# Fitting a helical minibinder to an RNA 2',3'-cyclic phosphodiesterase

A phenylalanine on a surface helix, next to a loop rich in histidine and proline, was the landmark of this site. The target was the RNA 2',3'-cyclic phosphodiesterase from Verrucomicrobiota, and the binder was a 64-residue miniprotein. All structures and binding outcomes here were predicted by computer, with nothing measured.

Target sequence: MFKRLFVGLELPEGSRHLFRKLDPQIKGLRWLPPEQLHLTMSFIGDVDAEHEEQLRGNLAQVRVSPFFLPITGVGAFGGERPSVVWAGVGKGHPHLFALHQHIQDAVLHAGLDPDLKPFHPHITLGRARGVSRAALKPFLRDYQESEFDLWKVTSFTLFSSRLTAEGSIYTVELRQELQ

Starting binder: SAVMAFARFVRAMLWFLFEKGLGEDDPIYKALHALFVALSMWLSENDPDAEKSAEEEDEKEEEQ

The two are predicted to dock like this:
């Protein structure tokens, strides 16, 4: 039996509610509920039980100290036809990038094939279909310099996802504290 | 890009040292790890493929 796995950082309760009121309510833009907000560290895909067991063992050995990560600014991917609206993390933090590298190594050492493309940390706020960049421009302009929060990152989480007609449902498979 | 190719080479070096039983306590491993982290942060800010990669990863999370 396969699970669709990814590793992400869960936003703290206080931070995840900040974005609810920012929804620009644009037709075709689905604003994510607070419960789904996260920063993806590694999308792994379909994994059988044997590889998952190895992966969980490797993830439990990751050691990176907790760190503060700014949540600042907004952006959109997809050029003139945006697909994603997101909140940024400024320049990030060296521990964020070290954590990303250790997680990718844990995936690789489990016999899985992690995506080795450059890491661009972000928090997806909304997903767009049929929305022009011009429609998003007031939102992007208004929040590009916003300093939303300072996030103390203390853990990372292995999630499984199940797709439904209404979107993804995430289940926590492992929550690992930073040390 | 040349920076991305260099980053991949440094990562391969880290993997090689890991297979030889070396880790964070080894001075060469430690130096290469710090270099890889610095290169990764630079690529995140400056490599246009980083945003494209992130968009593709977000799409995979939403697939079917």
């Amino acid at each position: 039996m396969f699970k669709r796995l990814f590793v992400g950082l869960e936003l703290p309760e206080g931070s995840r509610h900040l974005f609810r009121k920012l929804d620009p309510q644009i037709k075709g833009l689905r604003w994510l509920p607070p419960e789904q907000l996260h920063l993806t560290m590694s999308f792994i895909g379909d994994v059988d039980a044997e590889h998952e067991e190895q992966l969980r063992g490797n993830l439990a050995q990751v050691r990176v100290s907790p760190f503060f990560l700014p949540i600042t600014g907004v952006g959109a991917f997809g050029g003139e036809r945006p697909s994603v609206v997101w909140a940024g993390v400024g320049k990030g933090h060296p521990h964020l990038f070290a954590l990303h590298q250790h997680i990718q190594d844990a995936v690789l050492h489990a016999g899985l094939d992690p995506d080795l493309k450059p890491f661009h940390p972000h928090i997806t706020l909304g997903r767009a279909r049929g929305v022009s960049r011009a429609a998003l421009k007031p939102f992007l302009r208004d929040y590009q310099e916003s300093e939303f929060d300072l996030w103390k990152v203390t853990s990372f989480t292995l999630f499984s996802s199940r797709l439904t007609a209404e979107g993804s449902i995430y289940t926590v498979e492992l929550r690992q504290e930073l040390q | 890009s040349a920076v991305m190719a260099f980053a991949r080479f440094v990562r391969a070096m880290l993997w090689f040292l890991f297979e030889k039983g070396l880790g964070e306590d080894d001075p060469i491993y430690k130096a290469l790890h710090a270099l890889f982290v610095a290169l990764s942060m630079w690529l995140s800010e400056n490599d246009p493929d980083a945003e494209k990669s992130a968009e593709e990863e977000d799409e995979k999370e939403e697939e079917q």

That phenylalanine was target F97, and binder helix 2 lay across it. Binder helix 1 reached target D105, L108 and H109. The acidic helix 3 ran past target F77 and H120 toward a polar region containing H38, H122 and several arginines. Each trial applied one or more swaps to the best design so far and was compared with it.

## Helix 3 and the target's loops

Incorporating K60Y in the first trial reduced predicted affinity, so the starting design stayed. Binder K60 rested against target F43 and hydrogen-bonded through its backbone to target R4, and tyrosine did the same. Binder E51 lost its contact with target H120, but the local contacts offered no clear explanation for the drop.

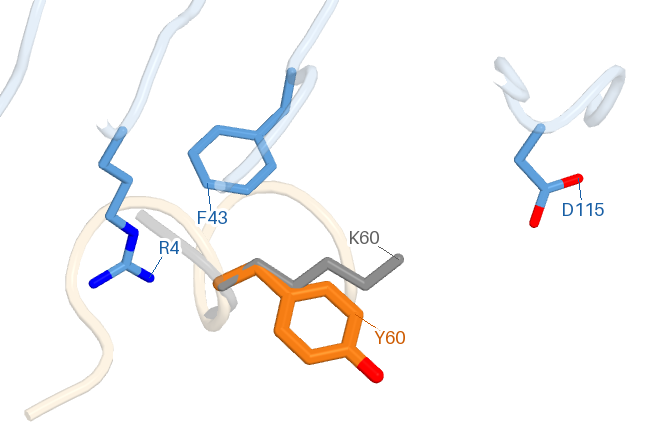
K60Y beside target R4, F43 and D115, with the old side chain in gray, the new one in orange and target residues in blue. Here and below, any dashes link polar atoms that lie close in one sampled model; the text goes by what most predictions agree on, which may be fewer bonds.

Checked in silico, S44M on helix 2 looked like a major downgrade. The binder's serine had sat against target F97 while hydrogen-bonding to the backbone of target F119. With methionine, the binder could not be placed reliably. Probably the longer side chain lacked room, and it had no hydroxyl to offer the loop.

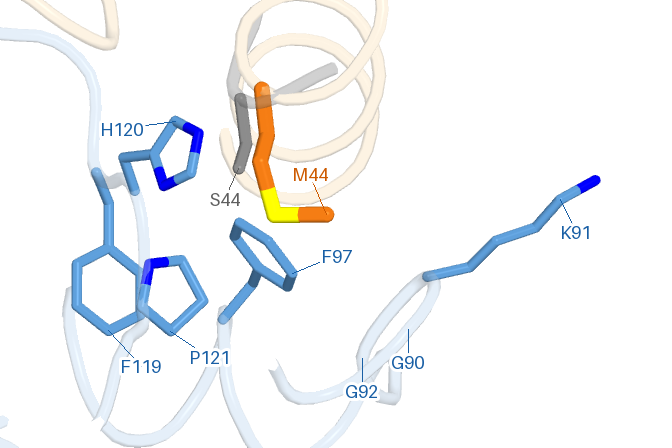
S44M among target residues including F97, F119, H120 and P121.

## Around target H109 and F77

For the W15E/F18Y/E57S variant, binding was expected to be stronger than the starting design's, and all three swaps were carried forward. Binder W15 had leaned on target L108 and H109, whereas glutamate touched H109 and hydrogen-bonded to it, despite lying near the like charge of target D105. Binder Y18 kept an aromatic ring on H109.

On helix 3, binder position 57 gave up its packing on target F43 and its hydrogen bond to that residue's backbone, bonding to target D115 instead. Binder H33 also lost a hydrogen bond to target H102. The new polar pairings may have helped, but no single swap could be credited.

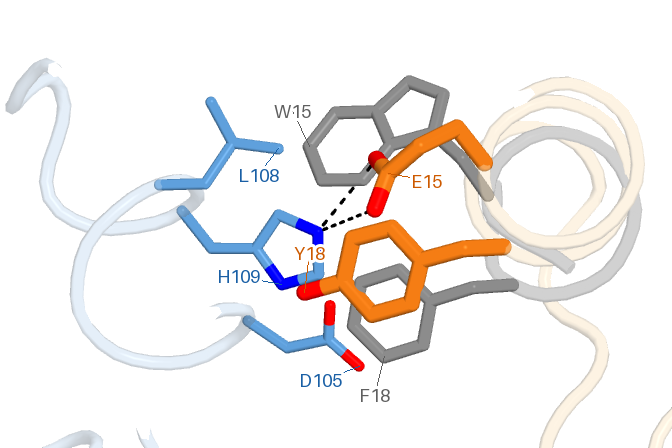
W15E and F18Y facing target D105, L108 and H109.

Incorporating E51V left predicted affinity about the same, and the swap was not kept. Valine preserved the binder's contact with target F77 and added one with H120. Elsewhere, binder H33 gained hydrogen bonds to target Q101 and H102, while the backbone of binder E63 lost its bond to target R4. The added contacts brought no clear net benefit.

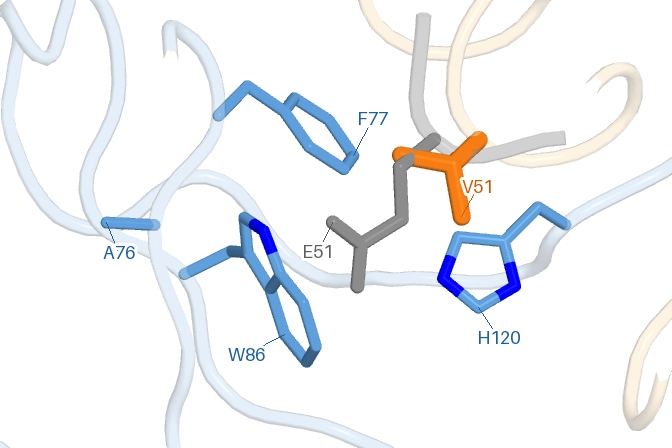
E51V near target A76, F77, W86 and H120.

E15K looked like a large downgrade when modelled, so glutamate stayed. Lysine might have seemed a natural partner for target D105, but it formed no salt bridge there and settled against target L108, giving up the hydrogen bond and packing with H109. Binder R11 also lost its own salt bridge to D105. A second positive charge near R11 may have disturbed that pairing, and new contacts such as binder D47 with target H120 evidently did not compensate.

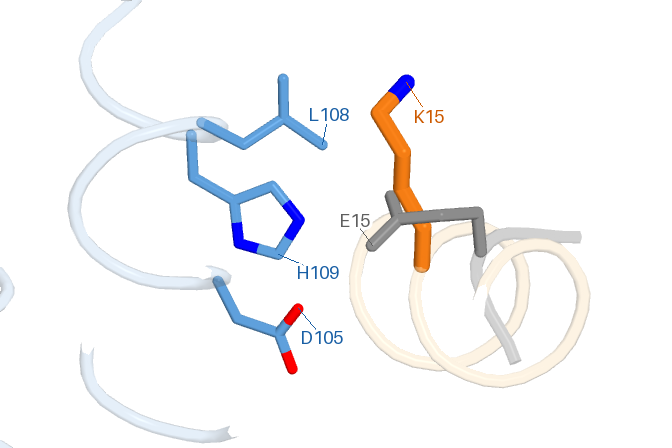
E15K alongside target D105, L108 and H109.

## Helices 2 and 3 along target Q101, F97 and H120

For the F36Y variant, predicted binding was stronger than that of the best design so far, and the tyrosine was kept. Both rings lay against target Q101, and the added hydroxyl showed no hydrogen bond to the target. A more polar ring may have suited the glutamine's surroundings, though the contacts did not explain the gain. Binder H33 and V37 lost some packing, and binder E15 lost its hydrogen bond to target H109, suggesting that this bond alone did not account for the E15K result.

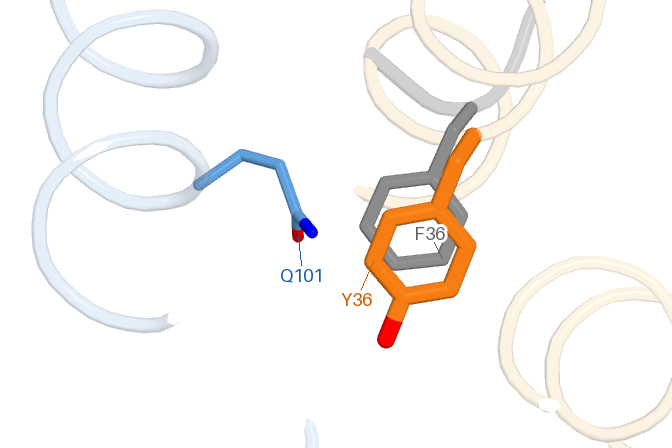
F36Y next to target Q101.

Incorporating S40I lowered predicted affinity, and serine was retained. Binder S40 only grazed target F97 in this design, whereas isoleucine pressed against the ring. Binder V37 and M41 gained contacts with target P94 and H93, respectively, but binder E45 came away from target K91. The branched side chain may have changed how helix 2 was seated, outweighing the extra hydrophobic contact.

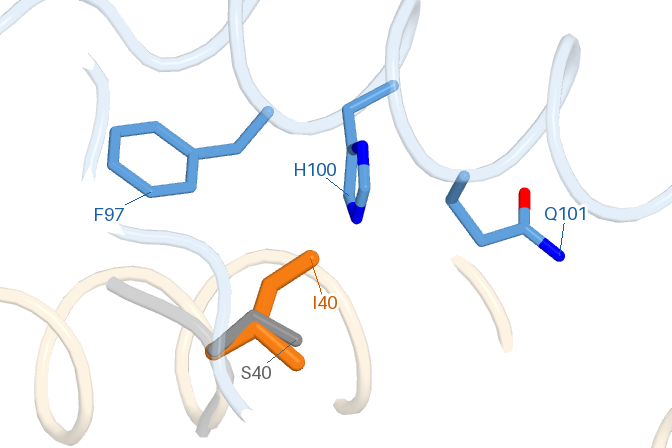
S40I with target F97, H100 and Q101.

Checked computationally, L43E/A54D/E55W looked like a severe downgrade and was dropped. Binder position 43 made only glancing contact as either residue. Binder A54 had nestled against target F77 and H120, but aspartate hydrogen-bonded to target S83 instead. Binder W55 covered F77 and H120 while losing the bond that E55 had made to S83.

The binder also shifted, and its D58 lost packing on target V84 and a hydrogen bond to H122. Added charge and bulk near F77 plausibly displaced helix 3, though the trial could not separate the swaps.

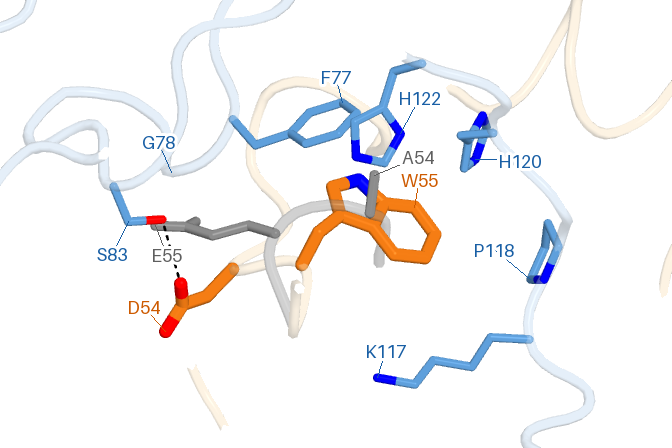
A54D and E55W among target residues including F77, S83, H120 and H122.

For the H33F variant, binding was expected to beat that of the best design so far, and the swap was carried forward. Binder H33 had touched target Q101 and H102, and phenylalanine held those contacts while also reaching A98. A larger, nonpolar ring probably covered this stretch of helix better. Binder E24 also gained a hydrogen bond to target H102, while binder E15 met L108 and recovered its bond to H109.

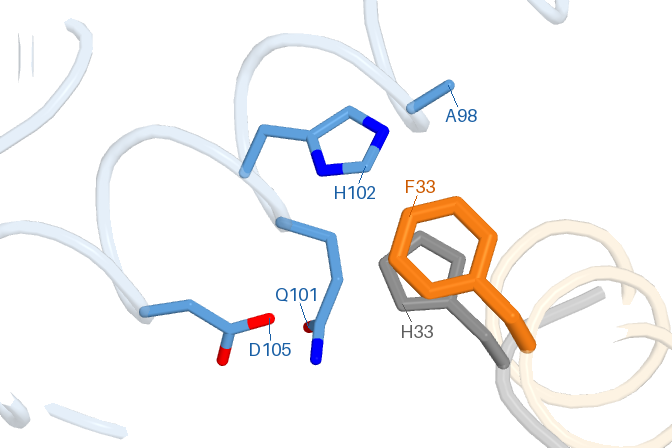
H33F beside target A98, Q101, H102 and D105.

## The polar region around target H38, H122 and R127

Incorporating Y29W/A54P/E61F sharply reduced predicted affinity, and none of it was kept. Binder Y29 had only brushed target D105, and A54 had sat against target F77 and H120. Binder E61 had hydrogen-bonded to target H38 and T40, touched T40 and F43, and formed a salt bridge with R127.

No dependable bound structure emerged for the variant. Phenylalanine could not supply the glutamate's polar interactions, and proline tends to break helices, so either could have been responsible, as could the added bulk at position 29.

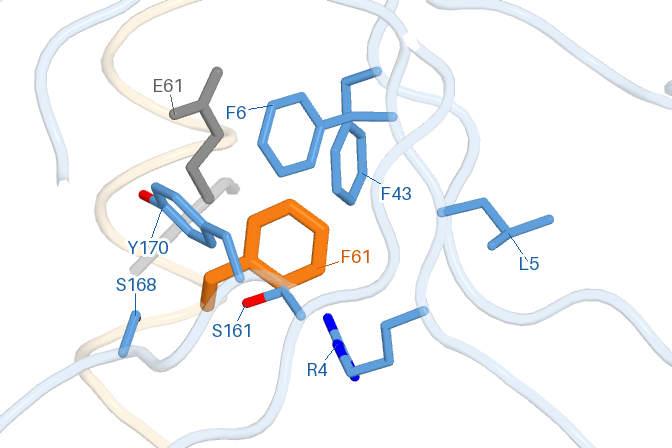
E61F with target residues including R4, F6, F43 and Y170.

D58P looked like a downgrade in silico, so aspartate stayed. Binder D58 had packed against target V84 and H122, hydrogen-bonded to H122 and T124, and bonded through its backbone to R127. Proline merely skimmed target T40 and F43 as the binder shifted, loosening contacts at binder E51, S53 and A54. Losing the carboxylate and distorting helix 3 probably both contributed.

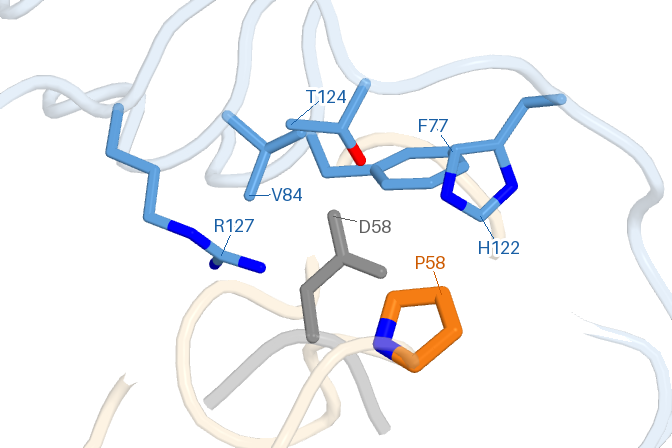
D58P near target F77, V84, H122, T124 and R127.

## Around target P118, R4 and H102

For the M4E variant, expected binding was on par with the best design so far, and methionine remained. Either binder side chain lay against target P118, perhaps because the methylene groups of glutamate could stand in for those of methionine. A salt bridge between binder K60 and target D115 disappeared with no evident cost.

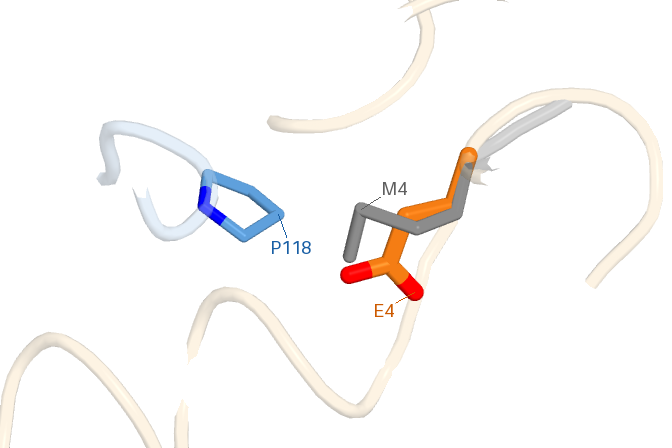
M4E beside target P118.

Incorporating E63N made no appreciable difference to predicted affinity and was not adopted. This residue in the binder's tail scarcely reached target R4 before or after, so its charge probably mattered little. The bridge from binder K60 to target D115 was again lost.

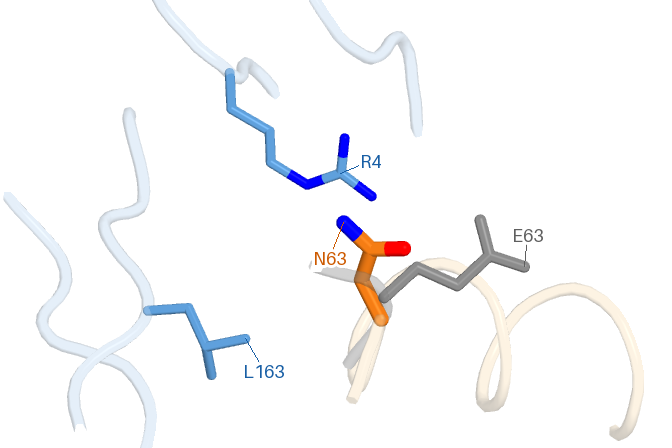
E63N near target R4 and L163.

When modelled, E24N looked like a wash, and glutamate stayed. Binder E24, in a loop, had touched and hydrogen-bonded to target H102, while the shorter asparagine hardly reached it. Binder L43 gained contact with target P118, and binder K60 again lost its bridge. The bond to H102 may have been worth little because water competes well for exposed polar groups.

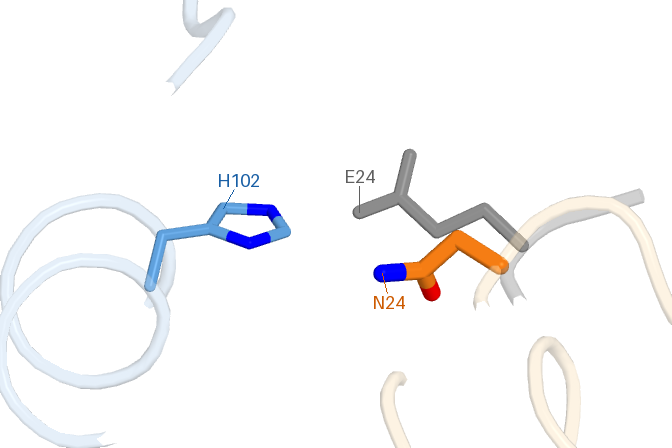
E24N next to target H102.

## Helix 2 against target K91 through F97

For the M41Q/S44G/E45M variant, predicted binding was far weaker than that of the best design so far, and the swaps were discarded. Binder M41 had spanned target H93, P94 and F97. Of these, glutamine kept only F97, adding a hydrogen bond to the backbone of target K91. Glycine at binder position 44 lost the serine's packing on F97 and its bond to the target F119 backbone.

Binder M45 extended the contact with K91 to target F97 and P121, which apparently could not offset the losses. Glycine may also have destabilized the helix, but no swap was isolated here.

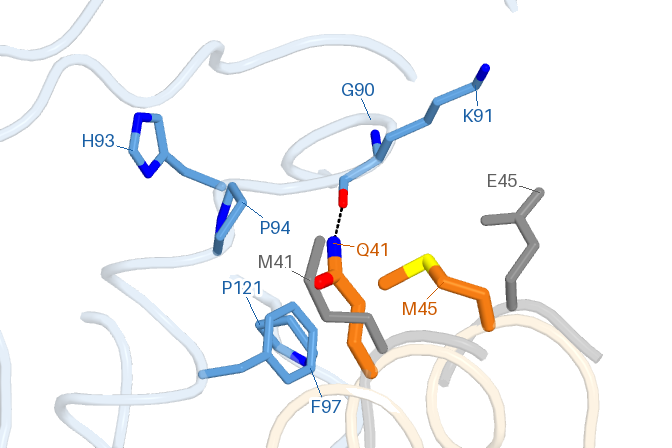
M41Q and E45M among target residues including K91, H93, P94, F97 and P121.

Incorporating M41A reduced predicted affinity, so methionine was retained. Alanine still touched target F97 but no longer reached H93 or P94, and binder F33 lost contact with target A98. This single swap supported the idea that position 41 needed a long, nonpolar side chain to span the patch.

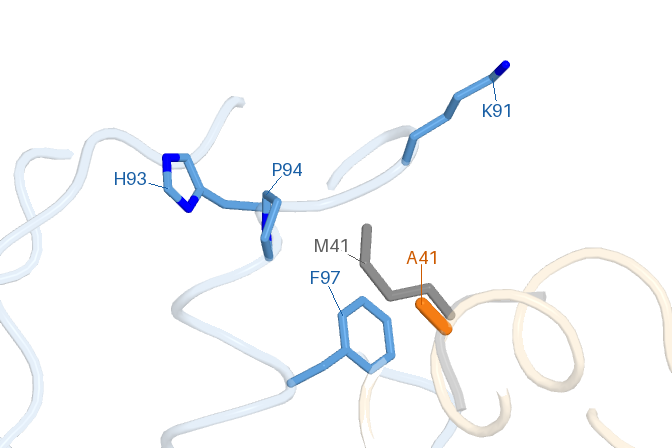
M41A facing target K91, H93, P94 and F97.

## The whole interface

The best design overall came from the H33F trial and carried W15E/F18Y/H33F/F36Y/E57S. Its predicted binding was far stronger than the starting design's, and its interface was modelled with confidence.

Final binder: SAVMAFARFVRAMLEFLYEKGLGEDDPIYKALFALYVALSMWLSENDPDAEKSAEESDEKEEEQ

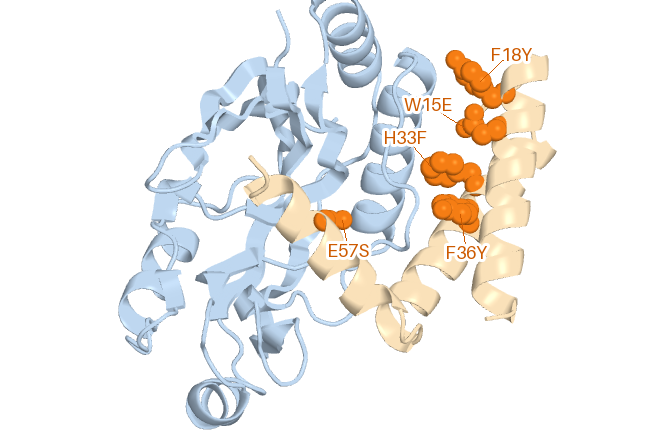
The whole final complex, with the target in pale blue, the binder in pale orange and side chains that differ from the start as orange spheres.

On binder helix 2, the predictions favored phenylalanine at 33 over target A98, Q101 and H102, tyrosine at 36 against Q101, and methionine at 41 across H93, P94 and F97. They preferred small serines at binder positions 40 and 44, the latter bonding to the target F119 backbone. Bulkier hydrophobic residues at either position fared worse.

On binder helix 1, they favored glutamate over lysine at 15, with R11 paired to target D105. Binder Y18, like S57 on helix 3, was supported only as part of a combined change. Helix 3 did best with lysine rather than tyrosine at 60 and aspartate at 58, facing target H122 and T124. Alanine at 54 and glutamate at 61 also looked worth preserving, although that evidence came from combined swaps.

Binder positions 4, 24, 51 and 63 each tolerated the one alternative tried. The predictions argued against crowding target F97, trimming binder M41, placing proline in helix 3, or removing the carboxylates that met target H38 and H122.